Substitutions in an antibody Fv modelled against the antidote protein HigA

The starting design is an antibody Fv that sits against a largely helical surface of HigA, an addiction module antidote protein from Capnocytophaga, through CDR-H2, CDR-H3, CDR-L1 and CDR-L3. All structures and binding outcomes here are computed predictions, not assay results. Numbering is sequential along each chain, with binder residues marked VH or VL.

Target: MARKKLTPFIATTPGEVLKDELIERGLTVTELSSFMGIAPSYIDDIINAKNSIDASIALSLEKALEIPAIFWLNLQSQYDLDSRNIKQKQSIEERDLVLCE

Starting design: VH: QVQLVQSGAEVKKPGSSVKVSCKASGGSFSPNLVSWVRQAPGQGLEWMGGILLTLGKTNYAQKFQGRVTITADESTSTAYMELSSLRSEDTAVYYCARELGDDDSDYYSSNFGYFIWGQGTTVTVSS VL: QSALTQPASVSASPGQSITISCTGTSSDGGELNGVSWYQQHPGKAPKLLIFDVSNRPSGVSHRFSGSKSGNTASLTISGLQAEDEADYYCSSLISNARMVFGTGTKVTVL

The two are predicted to dock like this:
Amino acid sequence: MARKKLTPFIATTPGEVLKDELIERGLTVTELSSFMGIAPSYIDDIINAKNSIDASIALSLEKALEIPAIFWLNLQSQYDLDSRNIKQKQSIEERDLVLCE
Amino acid sequence: QVQLVQSGAEVKKPGSSVKVSCKASGGSFSPNLVSWVRQAPGQGLEWMGGILLTLGKTNYAQKFQGRVTITADESTSTAYMELSSLRSEDTAVYYCARELGDDDSDYYSSNFGYFIWGQGTTVTVSS
Amino acid sequence: QSALTQPASVSASPGQSITISCTGTSSDGGELNGVSWYQQHPGKAPKLLIFDVSNRPSGVSHRFSGSKSGNTASLTISGLQAEDEADYYCSSLISNARMVFGTGTKVTVL
């Protein structure tokens, strides 16, 4: 009996957490961007998982939201790990389908 | 058509304080980034500090830290800047500048860095 | 607190084009954000000409254009006119609700 590692089917993105935090505070993307001194489109790209959160962004988020930078970096690292594991699982399932034909 | 209207000119003695007001007029005033900037005679523009009400955050230029207090009253759409322990070097025109906000439906906002300025308030410090 | 570096003065004849540079000293990756340009005539409040690098507010002449490359933003005034004689300032938004202003450029129309 093969032991299968548990991998989430859907990776939670750091951007989803950021979006929820903004909604909870009643804070707009444009207000956050003005505080952080970066364009609103950059924050929008983080929210939509088109950009990752690096150390610079994490430190700025800490100053703006009073959430430690390491929290954001850990979310990003976990998302990156989960995304690789999901792709690996999908690749294995595709290979198994081909072998059964 | 929103205008920022500042309080009138003031003449102050060294060691006193001044409080300048900046009120949004001709439309609604919503909480956005508000900056205070001064200009001494014949000099350039000098940032003093700013406030973003939604975050409850203020920040001040180090030069003014401990002497400047920036506040806002959302119910009257008015921002305030108070400068204490005045010196003759504080003689300047004091401006408020407010960034226009966008609604949330336009994440690629065209208003980033768009500031509306008040008319300025002359503060003269003399003995 | 750092100021953005601008040339102290620029002059040209009517009808010519000029460019005013605005250079940051930030080490954060070399990019200026939310760059705005202001025109100031004597005794007047600053007037916004350009925001977010290259956008013109309604009512500003198309003779004014803005651009950015790396840590340097530029304001170009084409077809220089007598009324363009003024002081010009750039500004940038930076983190923690801060603004930084340029040192200012006096434009003289010859």
């Amino acid at each position: 009996m093969a032991r299968k590692k548990l991998t989430p089917f859907i990776a939670t993105t750091p951007g989803e957490v950021l979006k929820d935090e903004l909604i909870e505070r009643g804070l707009t993307v444009t207000e956050l961007s003005s505080f952080m001194g970066i364009a609103p489109s950059y924050i929008d790209d983080i929210i939509n998982a088109k950009n990752s959160i690096d150390a610079s962004i994490a430190l700025s988020l800490e100053k703006a939201l009073e959430i430690p930078a390491i929290f954001w970096l850990n979310l990003q690292s976990q998302y990156d790990l989960d995304s690789r594991n999901i792709k690996q699982k999908q690749s294995i399932e595709e290979r198994d389908l081909v072998l059964c034909e | 058509q929103v205008q920022l209207v500042q309080s009138g000119a003031e003449v102050k003695k060294p060691g006193s304080s001044v409080k300048v007001s900046c009120k949004a007029s001709g439309g609604s005033f919503s909480p956005n980034l508000v900056s205070w900037v001064r200009q001494a005679p014949g000099q350039g523009l000098e940032w003093m500090g700013g406030i973003l009400l939604t975050l409850g955050k203020t920040n001040y230029a180090q030069k003014f830290q401990g002497r400047v207090t920036i506040t806002a009253d959302e119910s009257t759409s008015t921002a305030y800047m108070e400068l204490s322990s005045l010196r003759s070097e504080d003689t300047a025109v004091y401006y408020c500048a407010r960034e226009l906000g966008d609604d949330d439906s336009d994440y690629y906002s065209s208003n980033f860095g768009y500031f509306i300025w008040g008319q300025g308030t002359t503060v003269t410090v003399s003995s | 607190q750092s100021a953005l570096t601008q040339p102290a003065s620029v002059s040209a004849s009517p009808g010519q084009s000029i460019t005013i540079s605005c250079t940051g000293t930030s080490s954060d990756g070399g990019e200026l954000n939310g760059v705005s340009w202001y025109q100031q005539h004597p005794g007047k409040a600053p007037k916004l000409l350009i925001f977010d690098v290259s956008n013109r507010p309604s009512g500003v002449s198309h003779r004014f254009s803005g651009s950015k490359s790396g840590n340097t933003a530029s304001l170009t005034i084409s077809g220089l006119q007598a009324e363009d004689e003024a002081d010009y300032y750039c500004s940038s938004l930076i983190s923690n609700a801060r603004m930084v202003f340029g040192t200012g450029t006096k434009v003289t129309v010859l």

VH Leu52 and Leu55 lie against target Phe35, while VH Lys57 forms a salt bridge with target Glu66. VH Phe112 covers target Ser33 and Ile38 to Pro40, and the backbone of VL Asn96 and Ala97 hydrogen-bonds to that of target Phe35. This design is the initial baseline, and substitutions carry forward only when a candidate replaces it.

The first candidate has leucine in place of VH Glu99, arginine in place of VH Gly101, tyrosine in place of VH Phe112 and proline in place of VL Ala97. It is predicted to impair binding severely, and no reliable pose emerges. Proline lacks an amide hydrogen and may disrupt the backbone pairing with target Phe35, although its effect is not isolated.

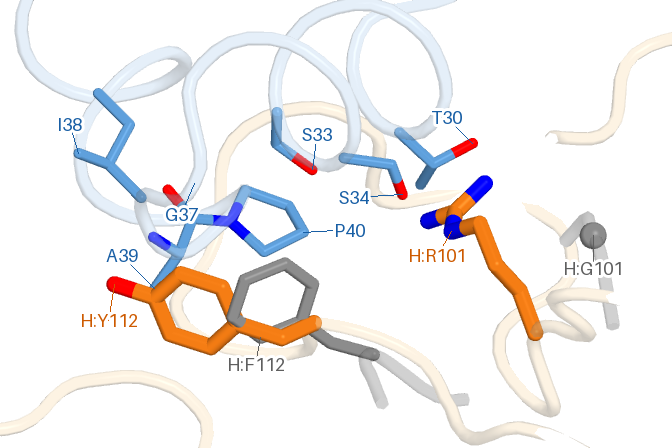
Tyrosine in place of VH Phe112 and arginine in place of VH Gly101, overlaid on the baseline pose near target Thr30, Ser34 and Pro40, with old side chains gray, new ones orange and target residues blue. Each close-up shows one of several predicted models, with close polar atoms joined by dashes; some don't hold up in repeat predictions, and the text doesn't count them.

Phenylalanine in place of VH Tyr107, tryptophan in place of VH Tyr108 and Phe112, and aspartate in place of VL Ser95 are predicted to be strongly deleterious. The model cannot place this candidate confidently. It removes the VH Tyr108 hydroxyl, which can account for the hydrogen bond to target Asp45, and the larger rings may crowd the surface.

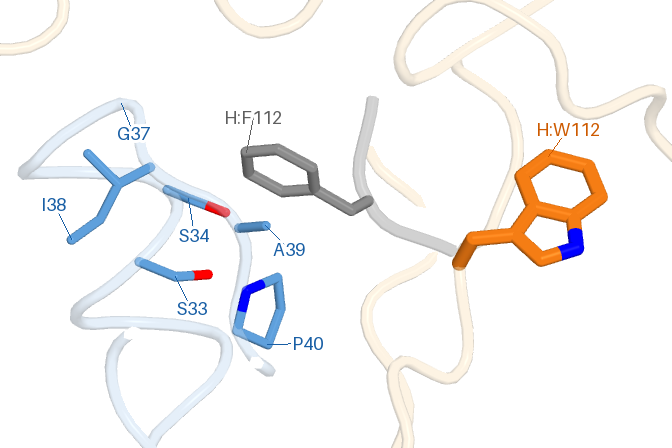
Tryptophan in place of VH Phe112, overlaid on the baseline pose near target Ser33, Ile38 and Pro40.

With serine in place of VH Tyr108 and tyrosine in place of VH Phe112, the design scores below the baseline. Its pose is uncertain, but serine is probably too short to retain both the packing on target Ser41 and the bond to Asp45.

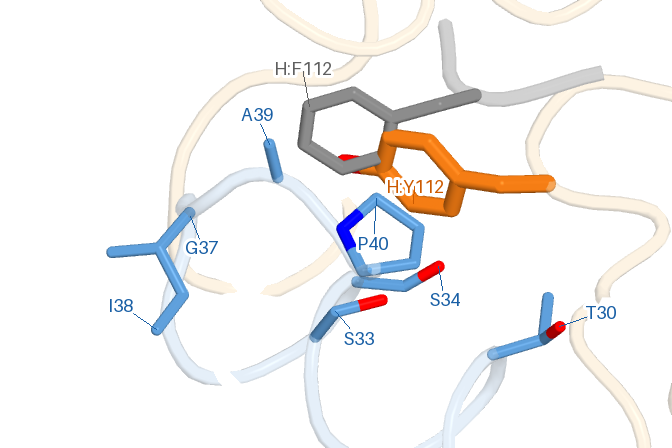
Tyrosine in place of VH Phe112, near target Ser33, Ile38 and Pro40.

Leucine in place of VH Glu99, tyrosine in place of VH Phe112, glutamine in place of VL Asn96 and methionine in place of VL Ala97 are predicted to improve binding, and become part of the baseline. The pose shifts. VH Leu99 trades a hydrogen bond to target Ser34 for packing on Thr30 and Glu31, plausibly helped by removing an acid near Glu31. VH Tyr112 hydrogen-bonds to target Asp44. Both new VL residues rest on target Phe35, and the backbone bond of VL Met97 moves to target Ser34. Both VH substitutions also appeared in a poorer candidate, so their value seems to depend on context.

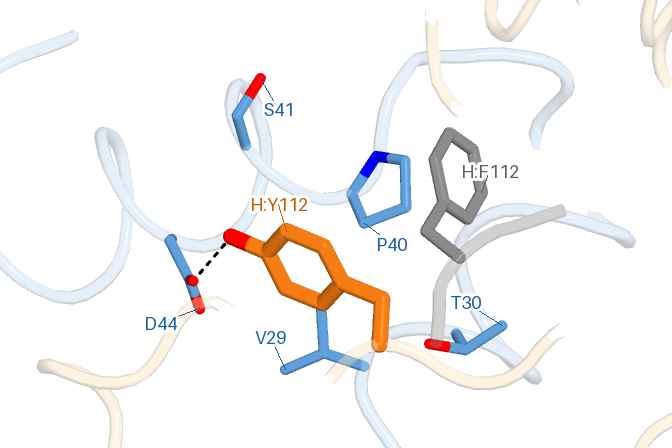
Tyrosine in place of VH Phe112 near target Pro40 and Asp44, with the old binder overlaid on the new pose.

Arginine in place of VH Lys57, methionine in place of VH Leu99, glutamate in place of VH Gly113 and tyrosine in place of VL Asp52 are predicted to diminish binding sharply, leaving no dependable pose. Arginine keeps the charge but may fit poorly between target Phe35 and Glu66. Glutamate may also crowd target Thr30, which the VH Gly113 backbone bonded.

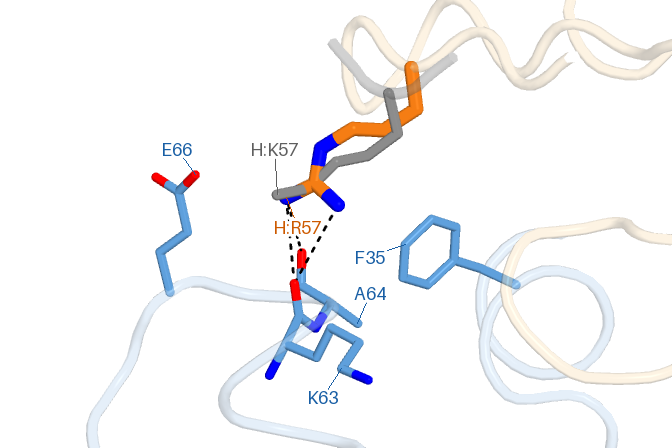
Arginine in place of VH Lys57, near target Phe35, Lys63 and Glu66.

A candidate with serine in place of VH Leu99 and alanine in place of VL Gln96 scores far below the baseline. Its placement is unresolved, but the shorter side chains presumably give up packing on target Thr30, Glu31 and Phe35.

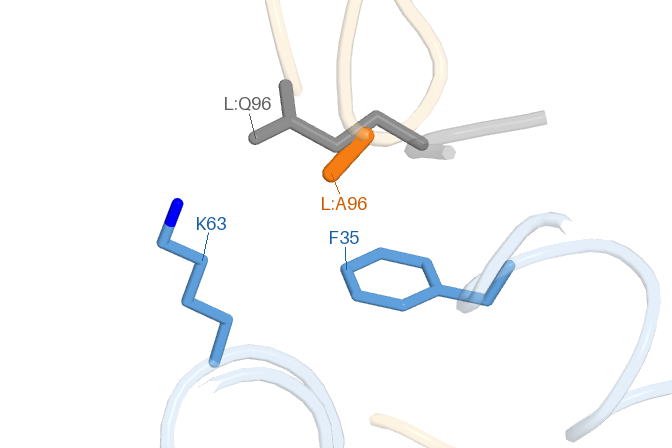
Alanine in place of VL Gln96, near target Phe35 and Lys63.

Histidine in place of VH Lys57 with threonine in place of VH Tyr112 is predicted to be highly damaging. No pose is well defined. Mostly neutral histidine is unlikely to sustain the salt bridge to target Glu66, and threonine lacks the ring that reached Pro40 and Asp44.

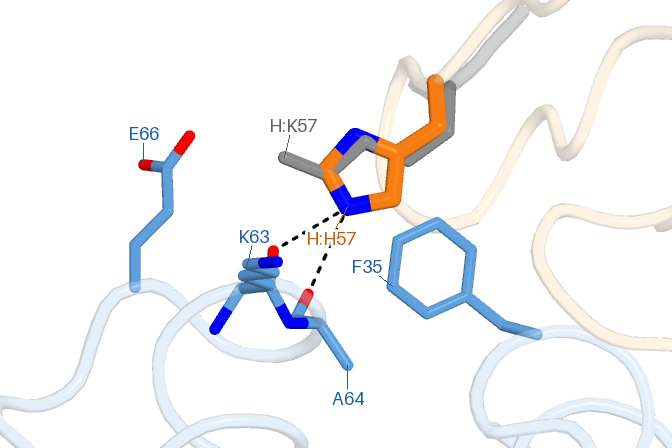
Histidine in place of VH Lys57, near target Phe35, Lys63 and Glu66.

Methionine in place of VH Tyr112 and leucine in place of VL Ser95 are predicted to impair binding greatly, without a settled pose. Methionine cannot replace the hydroxyl's bond to target Asp44, and leucine adds bulk where serine only grazed target Phe35 to Gly37.

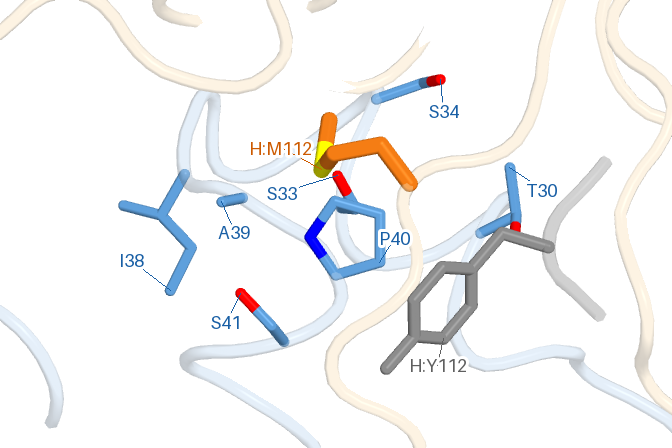
Methionine in place of VH Tyr112, overlaid on the baseline pose near target Ser33, Ala39 and Pro40.

Serine in place of VH Asn32, proline in place of VH Leu55, and phenylalanine in place of VH Tyr107 and Tyr112 together score far below the baseline. The pose is again uncertain. Proline may distort CDR-H2 where leucine lay against target Leu27, Phe35 and Ala64, and the hydroxyl that bonded target Asp44 is gone.

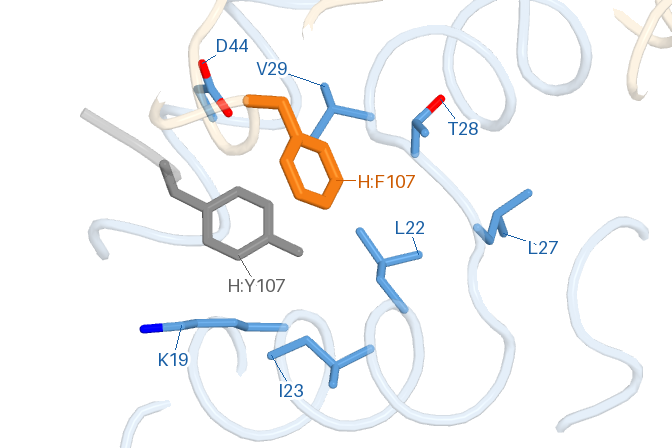
Phenylalanine in place of VH Tyr107, overlaid on the baseline pose near target Lys19, Leu22 and Val29.

Tyrosine in place of VH Phe29 and arginine in place of VL Gly30 are predicted to be beneficial, and this candidate becomes the baseline. Neither site makes steady contact before or after, so the effect may be indirect. VH Asn32 takes over from VH Thr54 in hydrogen-bonding target Glu31, VH Ser110 meets target Asp44, and the VH Asn111 backbone bonds target Thr30.

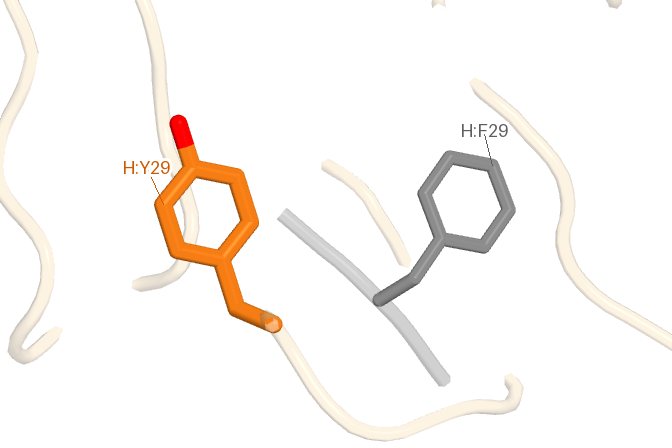
Tyrosine in place of VH Phe29, with no target residue close enough to be drawn.

Aspartate in place of VH Asn32, glutamine in place of VH Leu33, methionine in place of VH Leu55 and phenylalanine in place of VL Leu93 are predicted to be very deleterious. No reliable pose results. Aspartate replaces a hydrogen-bond donor to target Glu31 with a like charge, and the leucine contacts with target Arg25, Leu27 and Ser34 may also suffer.

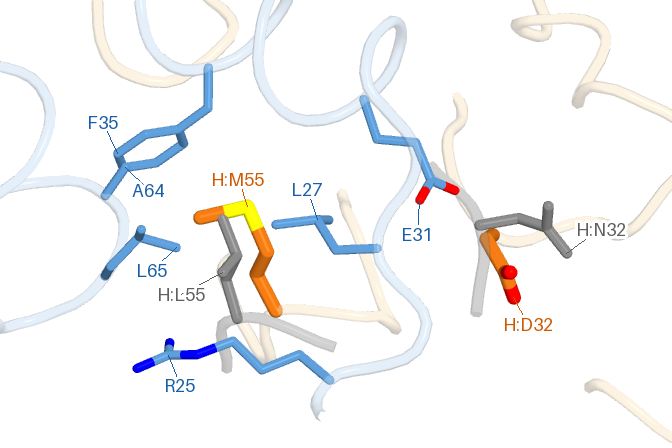
Methionine in place of VH Leu55 and aspartate in place of VH Asn32, near target Arg25, Leu27 and Glu31.

Histidine in place of VH Leu33, glutamine in place of VH Tyr107 and Asn111, and leucine in place of VH Ser109 are predicted to diminish binding substantially. VH His33 and Gln111 form hydrogen bonds to target Ser34 and Asp44, respectively. These apparently cannot offset the losses, which include the tyrosine's contacts with target Lys19 and Ile23 and the backbone bond to Thr30.

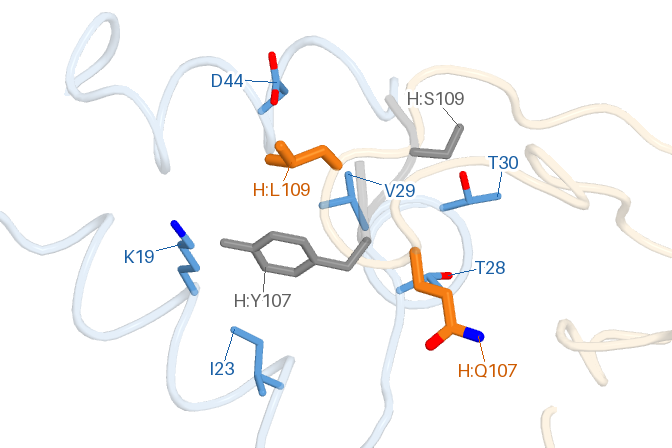
Glutamine in place of VH Tyr107 and leucine in place of VH Ser109, near target Lys19, Ile23 and Val29.

With phenylalanine in place of VH Lys57 and serine in place of VH Tyr108, the candidate scores below the baseline. Phenylalanine still meets target Phe35 but loses the bonds to Glu66 and the Lys63 backbone, suggesting that packing alone is insufficient. Serine drops a marginal contact with target Val29, and the pose shifts.

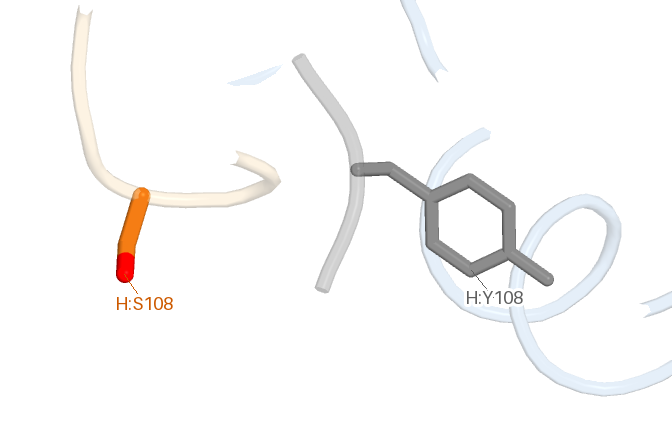
Serine in place of VH Tyr108, with the old binder overlaid on the new pose and no target residue near enough to be drawn.

Glycine in place of VH Pro31 and aspartate in place of VH Gly56 are predicted to boost binding, and both enter the baseline. Their own contacts do not explain this: VH position 31 still only brushes target Glu31, and VH position 56 has no steady partner. Glycine may let CDR-H1 settle more favorably.

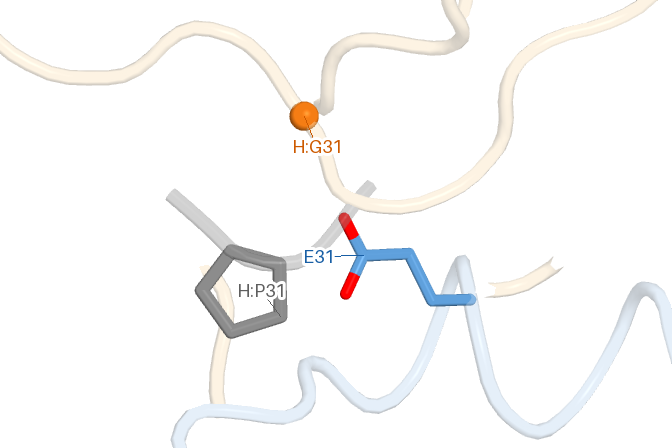
Glycine in place of VH Pro31 near target Glu31, with the old binder overlaid on the new pose.

Aspartate in place of VH Asn32 with tryptophan in place of VH Tyr112 is predicted to be severely damaging. Tryptophan extends the packing to target Ser33, Ser34 and Ile38. However, aspartate loses the asparagine's hydrogen bonds to target Gly26 and Glu31, and VH Tyr29 loses the bond it had acquired to Glu31. Charge repulsion is a plausible cause.

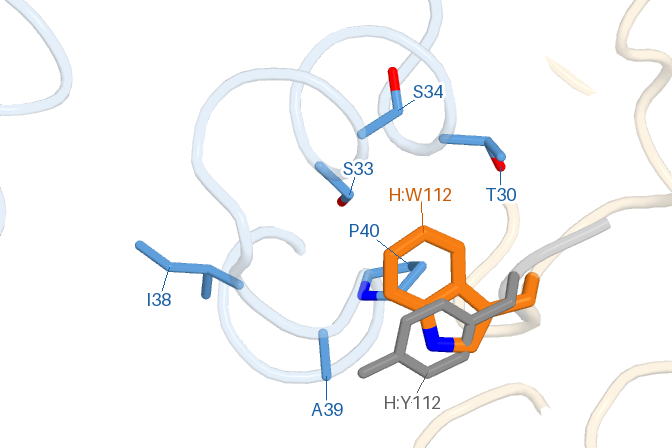
Tryptophan in place of VH Tyr112, near target Ser33, Ser34, Ile38 and Pro40.

Aspartate in place of VH Thr54 and glycine in place of VH Ser110 are predicted to impair binding markedly. Threonine lightly touched target Arg25 to Leu27, whereas aspartate sits near, and probably repels, target Glu31. VH Asn32 also loses its bond to target Gly26. Glycine exchanges packing on target Ser41 for a backbone bond to Asp44.

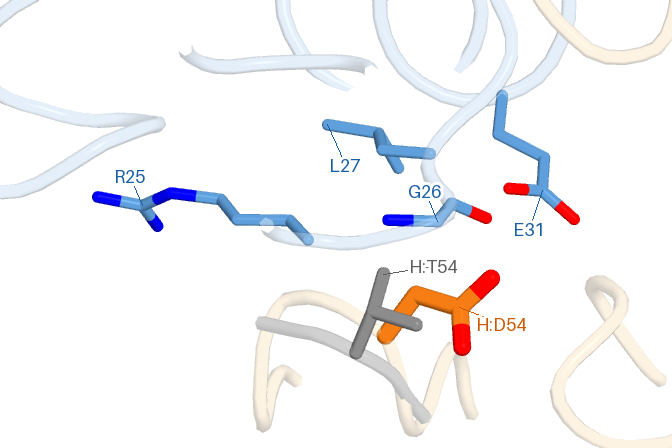
Aspartate in place of VH Thr54, near target Arg25, Leu27 and Glu31.

Arginine in place of VH Asn32, threonine in place of VH Leu99, methionine in place of VL Arg30 and tryptophan in place of VL Met97 score far below the baseline, with no trustworthy pose. Although arginine complements the charge of target Glu31, it may be too long for the asparagine's bonding network. The other substitutions could disturb packing on target Thr30 and Phe35.

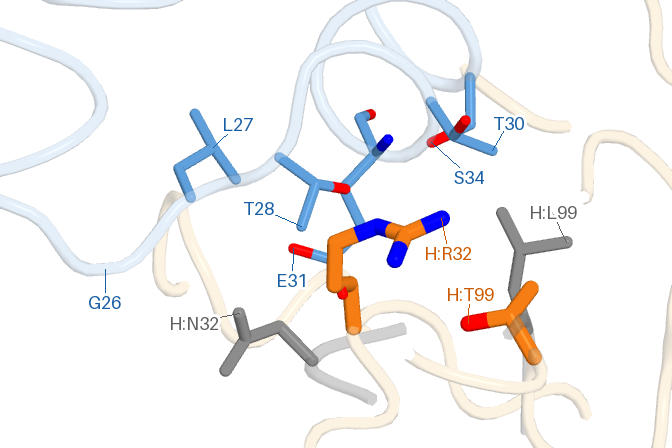
Arginine in place of VH Asn32 and threonine in place of VH Leu99, overlaid on the baseline pose near target Gly26, Thr30 and Glu31.

The best design is the baseline that gained VH Gly31 and Asp56, retaining VH Tyr29, Leu99 and Tyr112 and VL Arg30, Gln96 and Met97. Its predicted binding is far better than that of the starting design, with moderate confidence in the interface.

Final design: VH: QVQLVQSGAEVKKPGSSVKVSCKASGGSYSGNLVSWVRQAPGQGLEWMGGILLTLDKTNYAQKFQGRVTITADESTSTAYMELSSLRSEDTAVYYCARLLGDDDSDYYSSNYGYFIWGQGTTVTVSS VL: QSALTQPASVSASPGQSITISCTGTSSDGRELNGVSWYQQHPGKAPKLLIFDVSNRPSGVSHRFSGSKSGNTASLTISGLQAEDEADYYCSSLISQMRMVFGTGTKVTVL

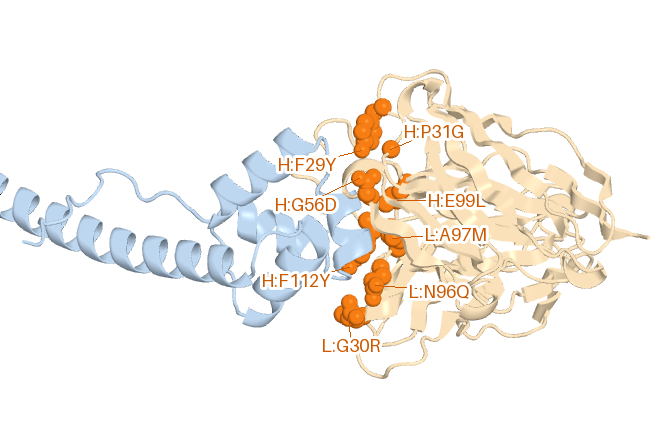
The final complex, with the target pale blue, the binder pale orange and side chains that differ from the start as orange spheres.

Because every candidate combines substitutions, preferences at single positions remain inferences. The predictions favor neutral hydrogen-bond donors around target Glu31, supplied by VH Tyr29 and Asn32, and a lysine at VH 57 that spans target Phe35 to reach Glu66. They favor leucines at VH 52 and 55 against target Leu27 and at VH 99 against Thr30. Tyrosines at VH 107, 108 and 112 cover target Leu22 and Ile23, Lys19 and Ile47, and Ala39 and Pro40, respectively. VL Gln96 and Met97 secure the backbone around target Ser34 and Phe35, with methionine also packing on the ring. The predictions argue against acids near target Glu31, replacing VH Lys57, prolines at VH 55 or VL 97, and trading the CDR-H3 tyrosines for smaller side chains.